Design review of an antibody Fv against a bacterial UPF0033 domain-containing protein

Target sequence: MADSTADTHLQTLDARGLHCPLPLLRTKLKLAGMSAGEQLEVLASDAGAWGDIPAYLALSDHALVSREETPEGDYRFVIKALCEEDPS

Starting Fv: VH: QVQLVQSGAEVKKPGASVKVSCKASGYRFTNYGINWVRQAPGQGLEWMGWIAPRNGATNYAQKVQGRVTMTADTSTSTAYMDLRSLRSDDTAVYYCARSPTVLSGEYIVLIDVWGQGTTVTVSS VL: DIVMTQTPLSLSVTPGQPASISCKSSQSLEFQEGVSLLYWYLQKPGQPPQLLIYEASERFSGVPDRFSGSGSGTDFTLKISRVEAEDVGIYYCMQSMGEPATFGQGTKVEIK

Predicted complex (target, then binder):
């Protein structure tokens, strides 16, 4: 399988099949473990995630790179992790 | 790096009050809940309640309801737990602990980061 | 309150050998199909607890893959495939399906 995403330091969180608030919760947990500049792909199917994830990101230092609906009707988010605060 | 730094150890007499502080750093304080969990000597963990710093909403365990007040100062990113009418069985290490569940208003208690603990000793 | 019962309460393991800890709840912890609000924490000597597993089977960031969680409903298991010296401490399960959140009694894991 040729997988060009393996060359982009893009991690994937598959949250399809999870209902609110689990997609957001798992997104927050995944981002908390990531270094600044790394990217996270989030896949979701719950309609609430479409708004919940961008709403959280707007309150964070993480950046929403893209948000799209896939042909299958799922949602795909690409998020760039940023440090919210350097402790020293 | 996410960090919760708590105030120092306290020695109290029965009937007194104690207020433990929990200073958060490395994240946006209002985006996460703060739980308080205690551990009596040689015992397991006991959840005491949570506070949502964004709006000050709280939920207290029934065992401590009426004796506890949890507050948050968003200007200093500091949470506080005030426990009154202390008894000897309140002797414990008190932990503050971060929860990612506050933003949506959900009450799912999940704890991803813990403070170092504050020992409170209640003895006559 | 949902009662969380852990077994065994103490476990002595030869380094490199597997360990298994059971956690049973007095009520179902199922939040939605396939997802239970069951969490595993490790409290190493002299340290606060740290998150290992969330939602019964999901490893927290930075947790070695020798740790795995399984189970559903009321019966849950934490497995350590090859115990290392750094794995010593007290393991707690916690549920957040019911209010209040409650913990098991703890399982102390020691190296023999």
């Amino acid at each position: 399988m040729a997988d060009s995403t393996a060359d982009t330091h893009l991690q994937t969180l598959d949250a399809r099949g999870l209902h609110c608030p689990l997609p957001l919760l798992r997104t927050k947990l995944k981002l908390a473990g990531m270094s600044a500049g790394e990217q996270l792909e989030v896949l979701a199917s719950d309609a609430g995630a479409w708004g919940d994830i961008p709403a959280y990101l707007a309150l964070s230092d993480h950046a929403l790179v893209s948000r799209e609906e896939t042909p299958e009707g799922d949602y795909r988010f690409v998020i760039k992790a940023l440090c919210e605060e350097d402790p020293s | 790096q996410v960090q919760l730094v708590q105030s120092g150890a306290e020695v109290k007499k029965p009937g007194a009050s104690v207020k433990v502080s929990c200073k958060a750093s490395g994240y946006r304080f209002t985006n996460y809940g703060i739980n308080w969990v205690r551990q009596a000597p040689g015992q397991g963990l006991e959840w005491m309640g949570w506070i949502a710093p964004r709006n000050g909403a709280t939920n207290y365990a029934q065992k401590v309801q009426g004796r506890v007040t949890m507050t948050a100062d968003t200007s200093t990113s500091t949470a506080y737990m005030d426990l009154r009418s202390l008894r000897s069985d309140d002797t414990a290490v008190y932990y503050c602990a971060r929860s990612p569940t506050v933003l949506s208003g959900e009450y799912i208690v999940l704890i991803d980061v813990w403070g170092q603990g504050t020992t409170v000793t209640v003895s006559s | 309150d949902i009662v969380m019962t852990q077994t065994p309460l103490s476990l002595s393991v030869t380094p490199g050998q597997p360990a298994s800890i059971s956690c049973k709840s007095s009520q179902s912890l199922e939040f939605q199909e396939g997802v239970s609000l069951l969490y595993w924490y490790l409290q190493k000597p002299g340290q606060p607890p740290q998150l290992l597993i969330y939602e019964a089977s999901e490893r927290f960031s930075g947790v070695p893959d020798r740790f795995s969680g399984s189970g559903s409903g009321t019966d849950f298991t934490l497995k350590i495939s090859r115990v290392e010296a750094e794995d010593v401490g007290i393991y707690y399960c916690m549920q957040s399906m019911g209010e209040p959140a409650t913990f098991g009694q703890g399982t102390k894991v020691e190296i023999k």

Residues are numbered sequentially along each chain, without an antibody numbering scheme, and binder residues are marked heavy or light. All structures here are modeled, so every effect on binding is a prediction rather than a measurement.

The site is a largely helical surface with loops on either side. At the start, heavy CDR-H3 lies across target P21, L25, K28 and L29, while heavy CDR-H1 reaches target K28, Y56 and L59 to D61. Light CDR-L1 meets target G17 to H19 and L22, and light E55 and E58 form salt bridges with target R26.

1. With heavy R28H and light P100L in place, the binder is predicted to outperform the starting design. In CDR-H1, heavy R28 forms a salt bridge with target D61 and hydrogen-bonds to the target L59 backbone; histidine instead hydrogen-bonds to D61 and still lies against L59 and S60. Light position 100, in CDR-L3, has no steady contact either way. Neither change can be credited alone, and both are carried forward.

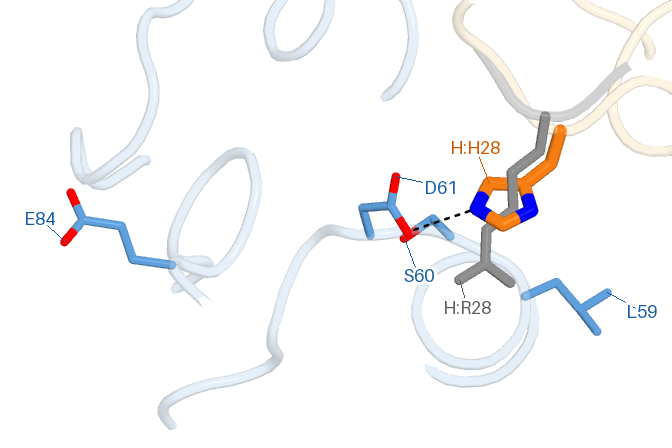
Heavy R28H beside target L59, S60 and D61, with the old side chain gray, the new one orange and target residues blue. The close-ups each come from a single predicted structure, whose polar contacts are dashed; the text goes by what most predictions agree on, which may be fewer bonds.

2. In the presence of heavy H28R and heavy I108V, predicted binding appears diminished relative to the best design so far. Arginine recovers its salt bridge with target D61, and in CDR-H3 the smaller valine touches target L25 as isoleucine does. Heavy P100 loses target L29, which may mean looser hydrophobic packing, but the two changes cannot be separated.

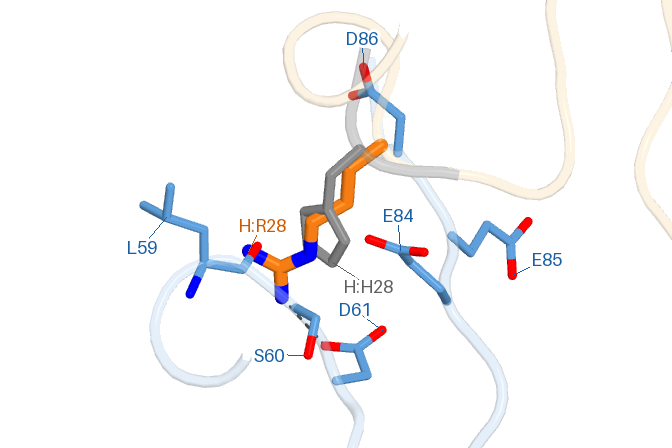
Heavy H28R with target L59, S60, D61 and E84.

3. The binder is altered by heavy R54H and heavy S104A, and its predicted grip stays about the same. Heavy R54, in CDR-H2, only grazes target L59, and histidine makes no lasting contact. Neither does serine or alanine at heavy 104. Both positions seem peripheral in this pose, and the changes are not kept.

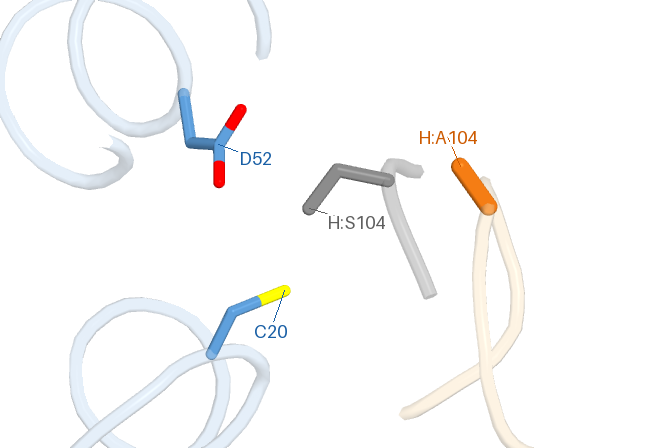
Heavy S104A with target C20 and D52.

4. The light Q32S change seems to hurt predicted binding badly. In CDR-L1, glutamine hydrogen-bonds to the target H19 backbone and rests against H19 and L22. With serine, the model finds no reliable placement for the binder. Serine is polar too, but probably too short to reach that backbone.

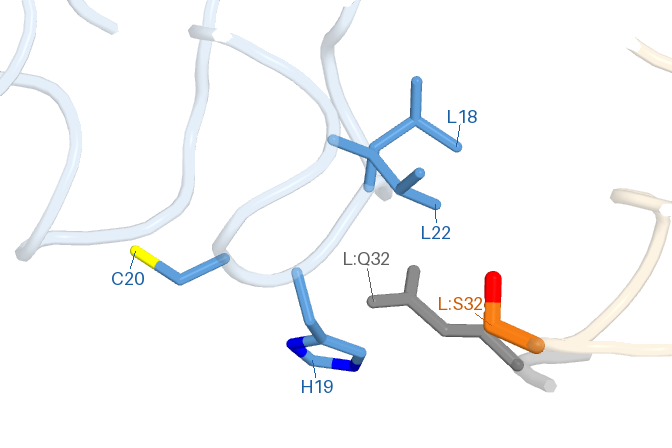
Light Q32S with target L18, H19, C20 and L22.

5. Assessed with heavy S104H and light Q32T, the binder is predicted to fall far below the best design so far. Heavy S104 has no steady contact to lose, whereas threonine removes the glutamine that reaches target H19. The pose becomes uncertain. The light change is the likelier cause, though this pair does not isolate it.

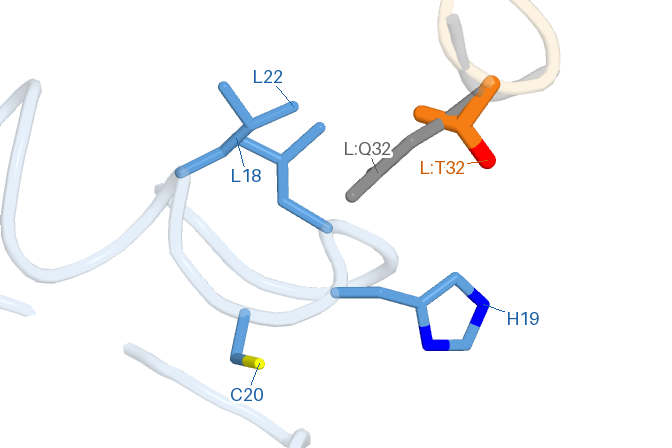
Light Q32T with target L18, H19, C20 and L22.

6. The complex bearing heavy V102L and light F31W is likely much looser than with the best design so far. In CDR-H3, heavy V102 sits against target P21, but leucine leaves it and merely brushes target K28. Light W31 keeps the phenylalanine's contacts with target P21 and L22. Both side chains grow, and either may fit poorly around P21.

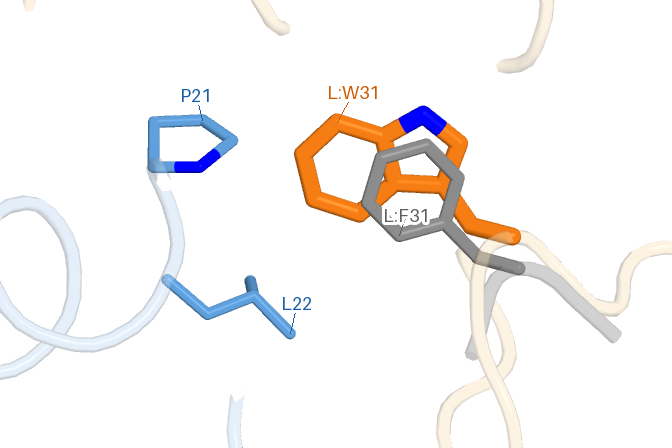
Light F31W with target P21 and L22.

7. With heavy N31Y and heavy P100F in place, the binder is predicted to underperform the best design so far. In CDR-H1, tyrosine keeps the hydrogen bond to the target L59 backbone and adds packing on L59 and S60, but loses the bond to K28. In CDR-H3, phenylalanine extends the proline's contacts with target L25 and L29 to K28 and A32. Heavy Y32 loses its hydrogen bond to target Y56, so the added bulk may come at the cost of polar contacts.

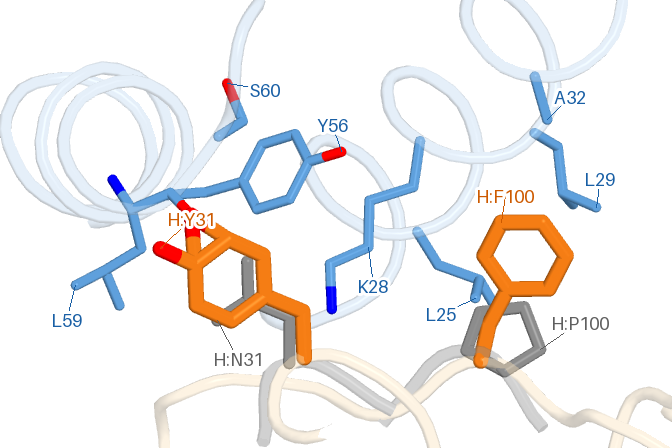
Heavy P100F and N31Y with target L25, K28, L29, A32, Y56 and L59.

8. In the presence of heavy P100D, modeled binding appears diminished. Aspartate gains a salt bridge with target K28 and keeps L25, but gives up L29. The ion pair apparently does not make up for placing a charge beside leucines, or for losing proline's restraint on the loop.

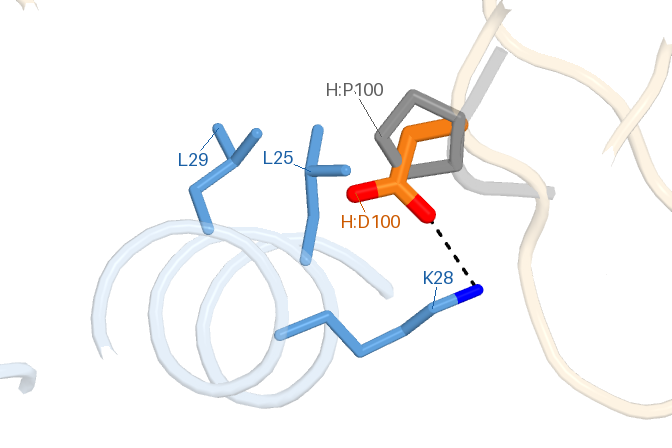
Heavy P100D with target L25, K28 and L29.

9. The binder is altered by heavy Y32I and light F31M, and its predicted grip loosens sharply. Heavy Y32 lies against target K28 and hydrogen-bonds to Y56, a bond isoleucine's side chain cannot make. Methionine replaces the flat ring covering target P21 and L22 with a flexible chain. No dependable pose emerges, and either aromatic loss could be responsible.

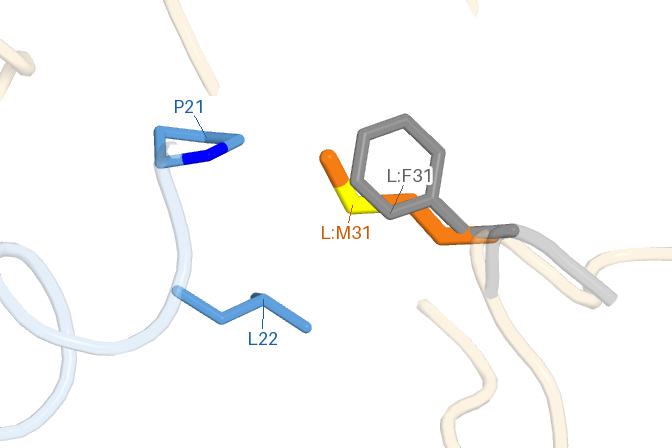
Light F31M with target P21 and L22.

10. The light Q32T change, now alone, seems to hurt greatly in the model, again leaving the pose unresolved. It is therefore enough to account for mutant 5. Like serine, threonine probably lacks the reach to bond to target H19 while touching L22.

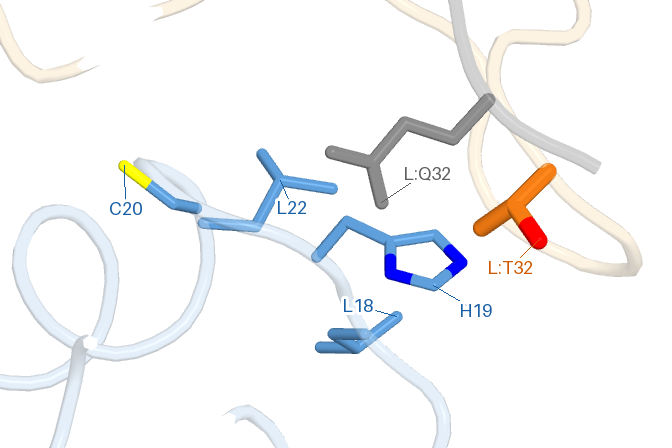
Light Q32T with target L18, H19, C20 and L22.

11. Assessed with heavy N31H, the binder is expected to underperform the best design so far. Histidine preserves the hydrogen bonds to target K28 and the L59 backbone, and adds packing against L59. The contacts do not explain the decline.

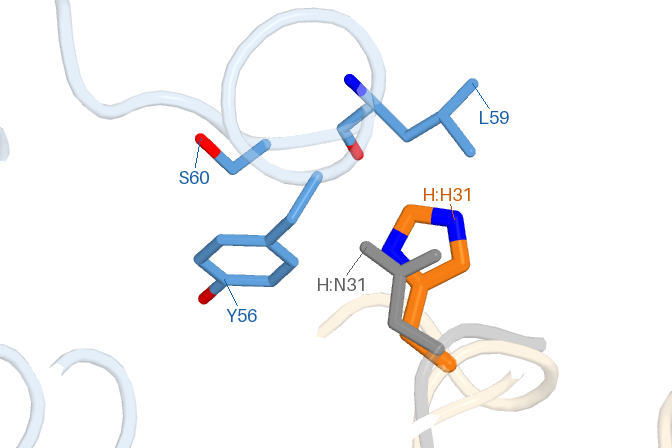
Heavy N31H with target Y56, L59 and S60.

12. The complex bearing heavy D112E and light S57E is likely tighter than with the best design so far. In CDR-H3, aspartate scarcely reaches target L29, whereas glutamate, one methylene longer, packs against it. Light position 57, in CDR-L2, has no steady contact before or after. The extra reach is a plausible but unisolated cause, and both changes are carried forward.

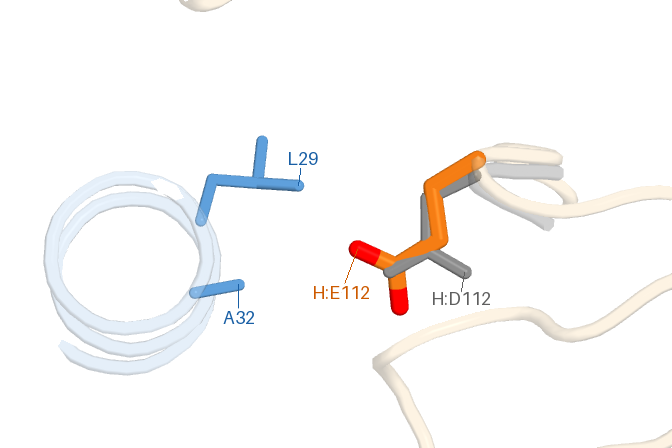
Heavy D112E with target L29 and A32.

13. With light V35P and light E58L in place, the binder is predicted to underperform the best design so far. In CDR-L1, proline keeps the valine's contact with target L22. In CDR-L2, leucine loses the glutamate's salt bridge and packing with target R26. The pose shifts, and heavy N31 trades target K28 and Y56 for contacts at L59 and S60. The lost charge pairing may matter, but the proline could also contribute.

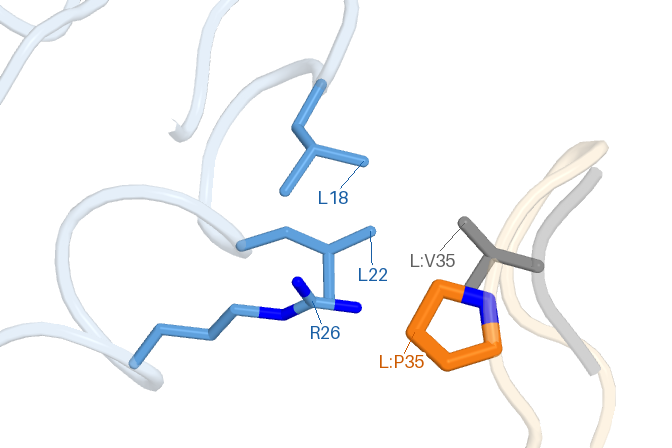
Light V35P with target L18, L22 and R26.

14. In the presence of heavy H28R, predicted binding appears enhanced. Histidine contacts target D61, while arginine, in a shifted pose, forms a salt bridge with target E85. Heavy N31 moves its hydrogen bonding to the target S60 backbone. A long, positive side chain plausibly suits this acidic edge. The different result in mutant 2 could reflect heavy I108V or the absence of the changes from mutant 12. The arginine is carried forward.

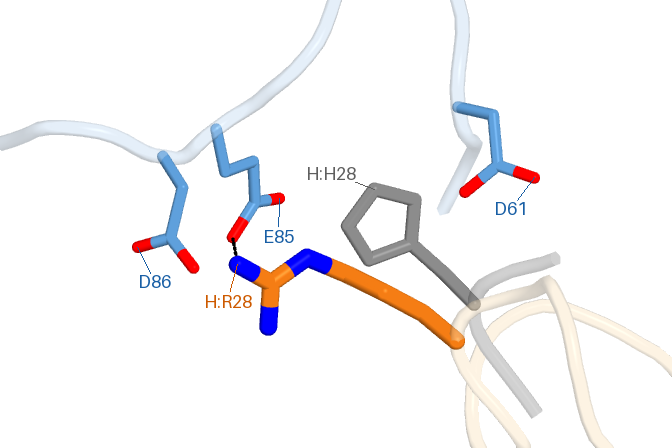
Heavy H28R with target D61, E85 and D86, the old binder laid onto the new pose.

15. The binder is altered by light Y54M and light F60W, and its predicted grip is greatly loosened. At framework position 54, methionine still touches target L29 as tyrosine does. In CDR-L2, tryptophan meets target L29 in place of the phenylalanine's A32. The pose shifts and heavy R28 swaps target E85 for D61. Reshaping this aromatic pair may disturb how the binder sits on the helix.

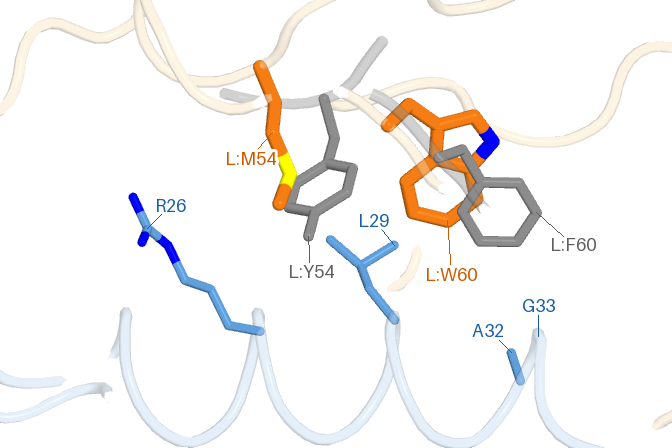
Light F60W and Y54M with target R26, L29, A32 and G33.

16. The heavy P100L change seems to hurt predicted binding severely. Proline touches target K28 and hydrogen-bonds to it through its own backbone. Leucine packs against K28 and L29 but loses that bond, and in the shifted pose heavy R28 leaves target E85. Since aspartate also scores below proline, a rigid loop may matter more here than hydrophobicity.

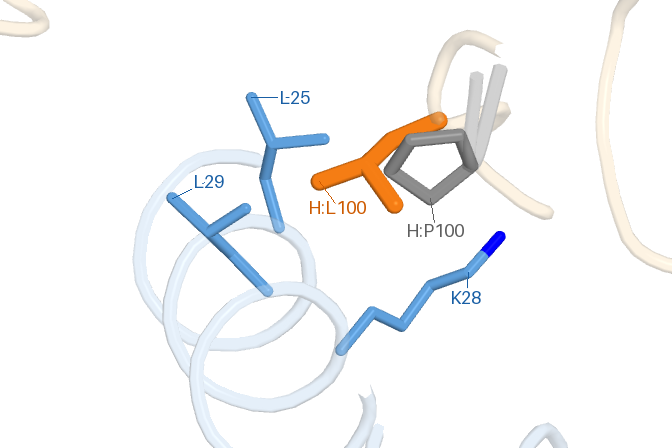
Heavy P100L with target L25, K28 and L29, the old binder laid onto the new pose.

17. Assessed with heavy R54S and heavy P100L, the binder is predicted to trail the best design so far by a wide margin. Serine drops the arginine's contact with target L59, and leucine exchanges target K28 for L25 and L29. The pose again moves away from target E85. Heavy P100L alone causes a large decline, so the serine's share is unclear.

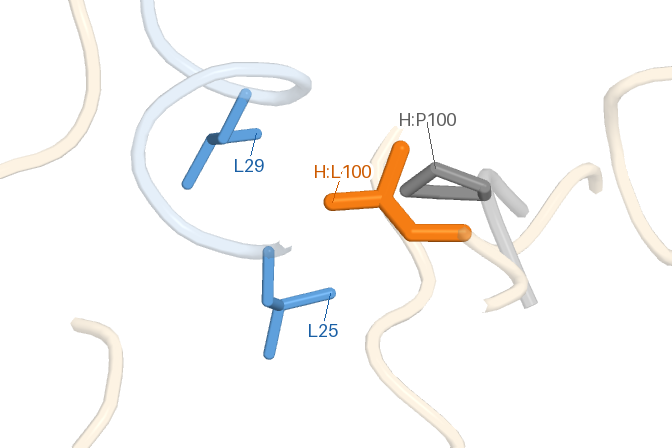
Heavy P100L with target L25 and L29, the old binder laid onto the new pose.

18. The complex bearing heavy P100D and light Y54V is likely far looser than with the best design so far. The changes remove the proline at target K28 and the aromatic ring against target L29, and the binder cannot be placed with confidence. Aspartate alone retains a pose in mutant 8, so the valine or the newer background may add to the damage.

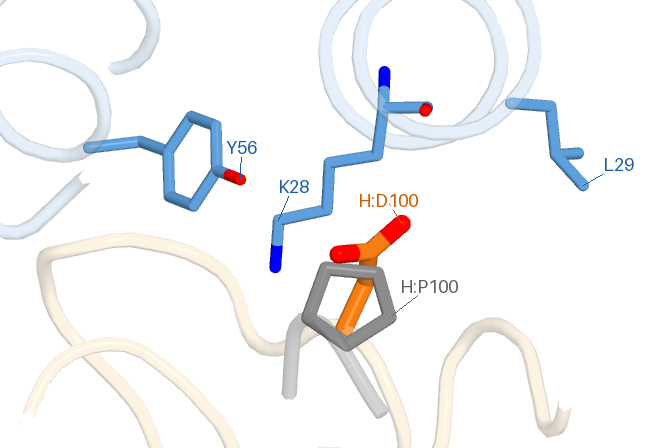
Heavy P100D with target K28, L29 and Y56, the mutant laid onto the earlier design's pose.

The overall best is mutant 14, predicted to bind far better than the start, with a moderately confident interface. It carries heavy D112E, light S57E and light P100L, with heavy R28 restored.

Final Fv: VH: QVQLVQSGAEVKKPGASVKVSCKASGYRFTNYGINWVRQAPGQGLEWMGWIAPRNGATNYAQKVQGRVTMTADTSTSTAYMDLRSLRSDDTAVYYCARSPTVLSGEYIVLIEVWGQGTTVTVSS VL: DIVMTQTPLSLSVTPGQPASISCKSSQSLEFQEGVSLLYWYLQKPGQPPQLLIYEAEERFSGVPDRFSGSGSGTDFTLKISRVEAEDVGIYYCMQSMGELATFGQGTKVEIK

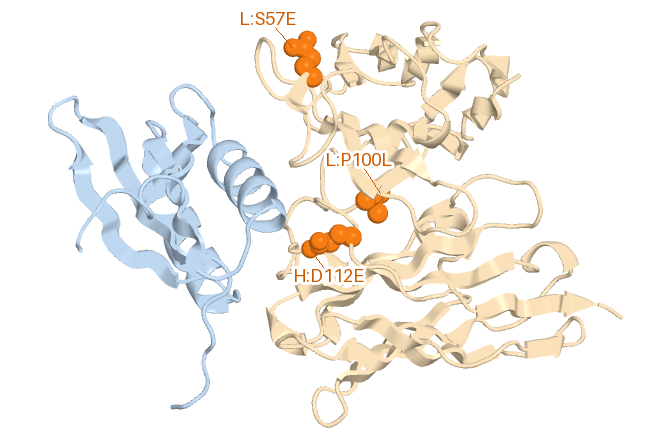
The final complex, with the target pale blue, the binder pale orange and side chains that differ from the start as orange spheres.

The predictions favor a hydrophobic center with polar anchors around it. In the final pose, heavy Y107, V109 and L110 cover target P21, L25 and L29, and heavy V102 and L103 meet target L59. The best-supported preferences are a long amide side chain at light 32, reaching the target backbone at G17 and H19, and proline at heavy 100 beside target K28. Asparagine is preferred to histidine at heavy 31. Charges pair heavy R28 with target E85, heavy E106 with target K28 and light E55 with target R26, although the two glutamates are untested.

Evidence from paired changes also favors keeping the native aromatics at heavy 32 and light 31, 54 and 60, and keeping glutamate at heavy 112 together with light E57. The predictions argue against shortening light Q32, replacing heavy P100, or adding bulk simply to gain contacts.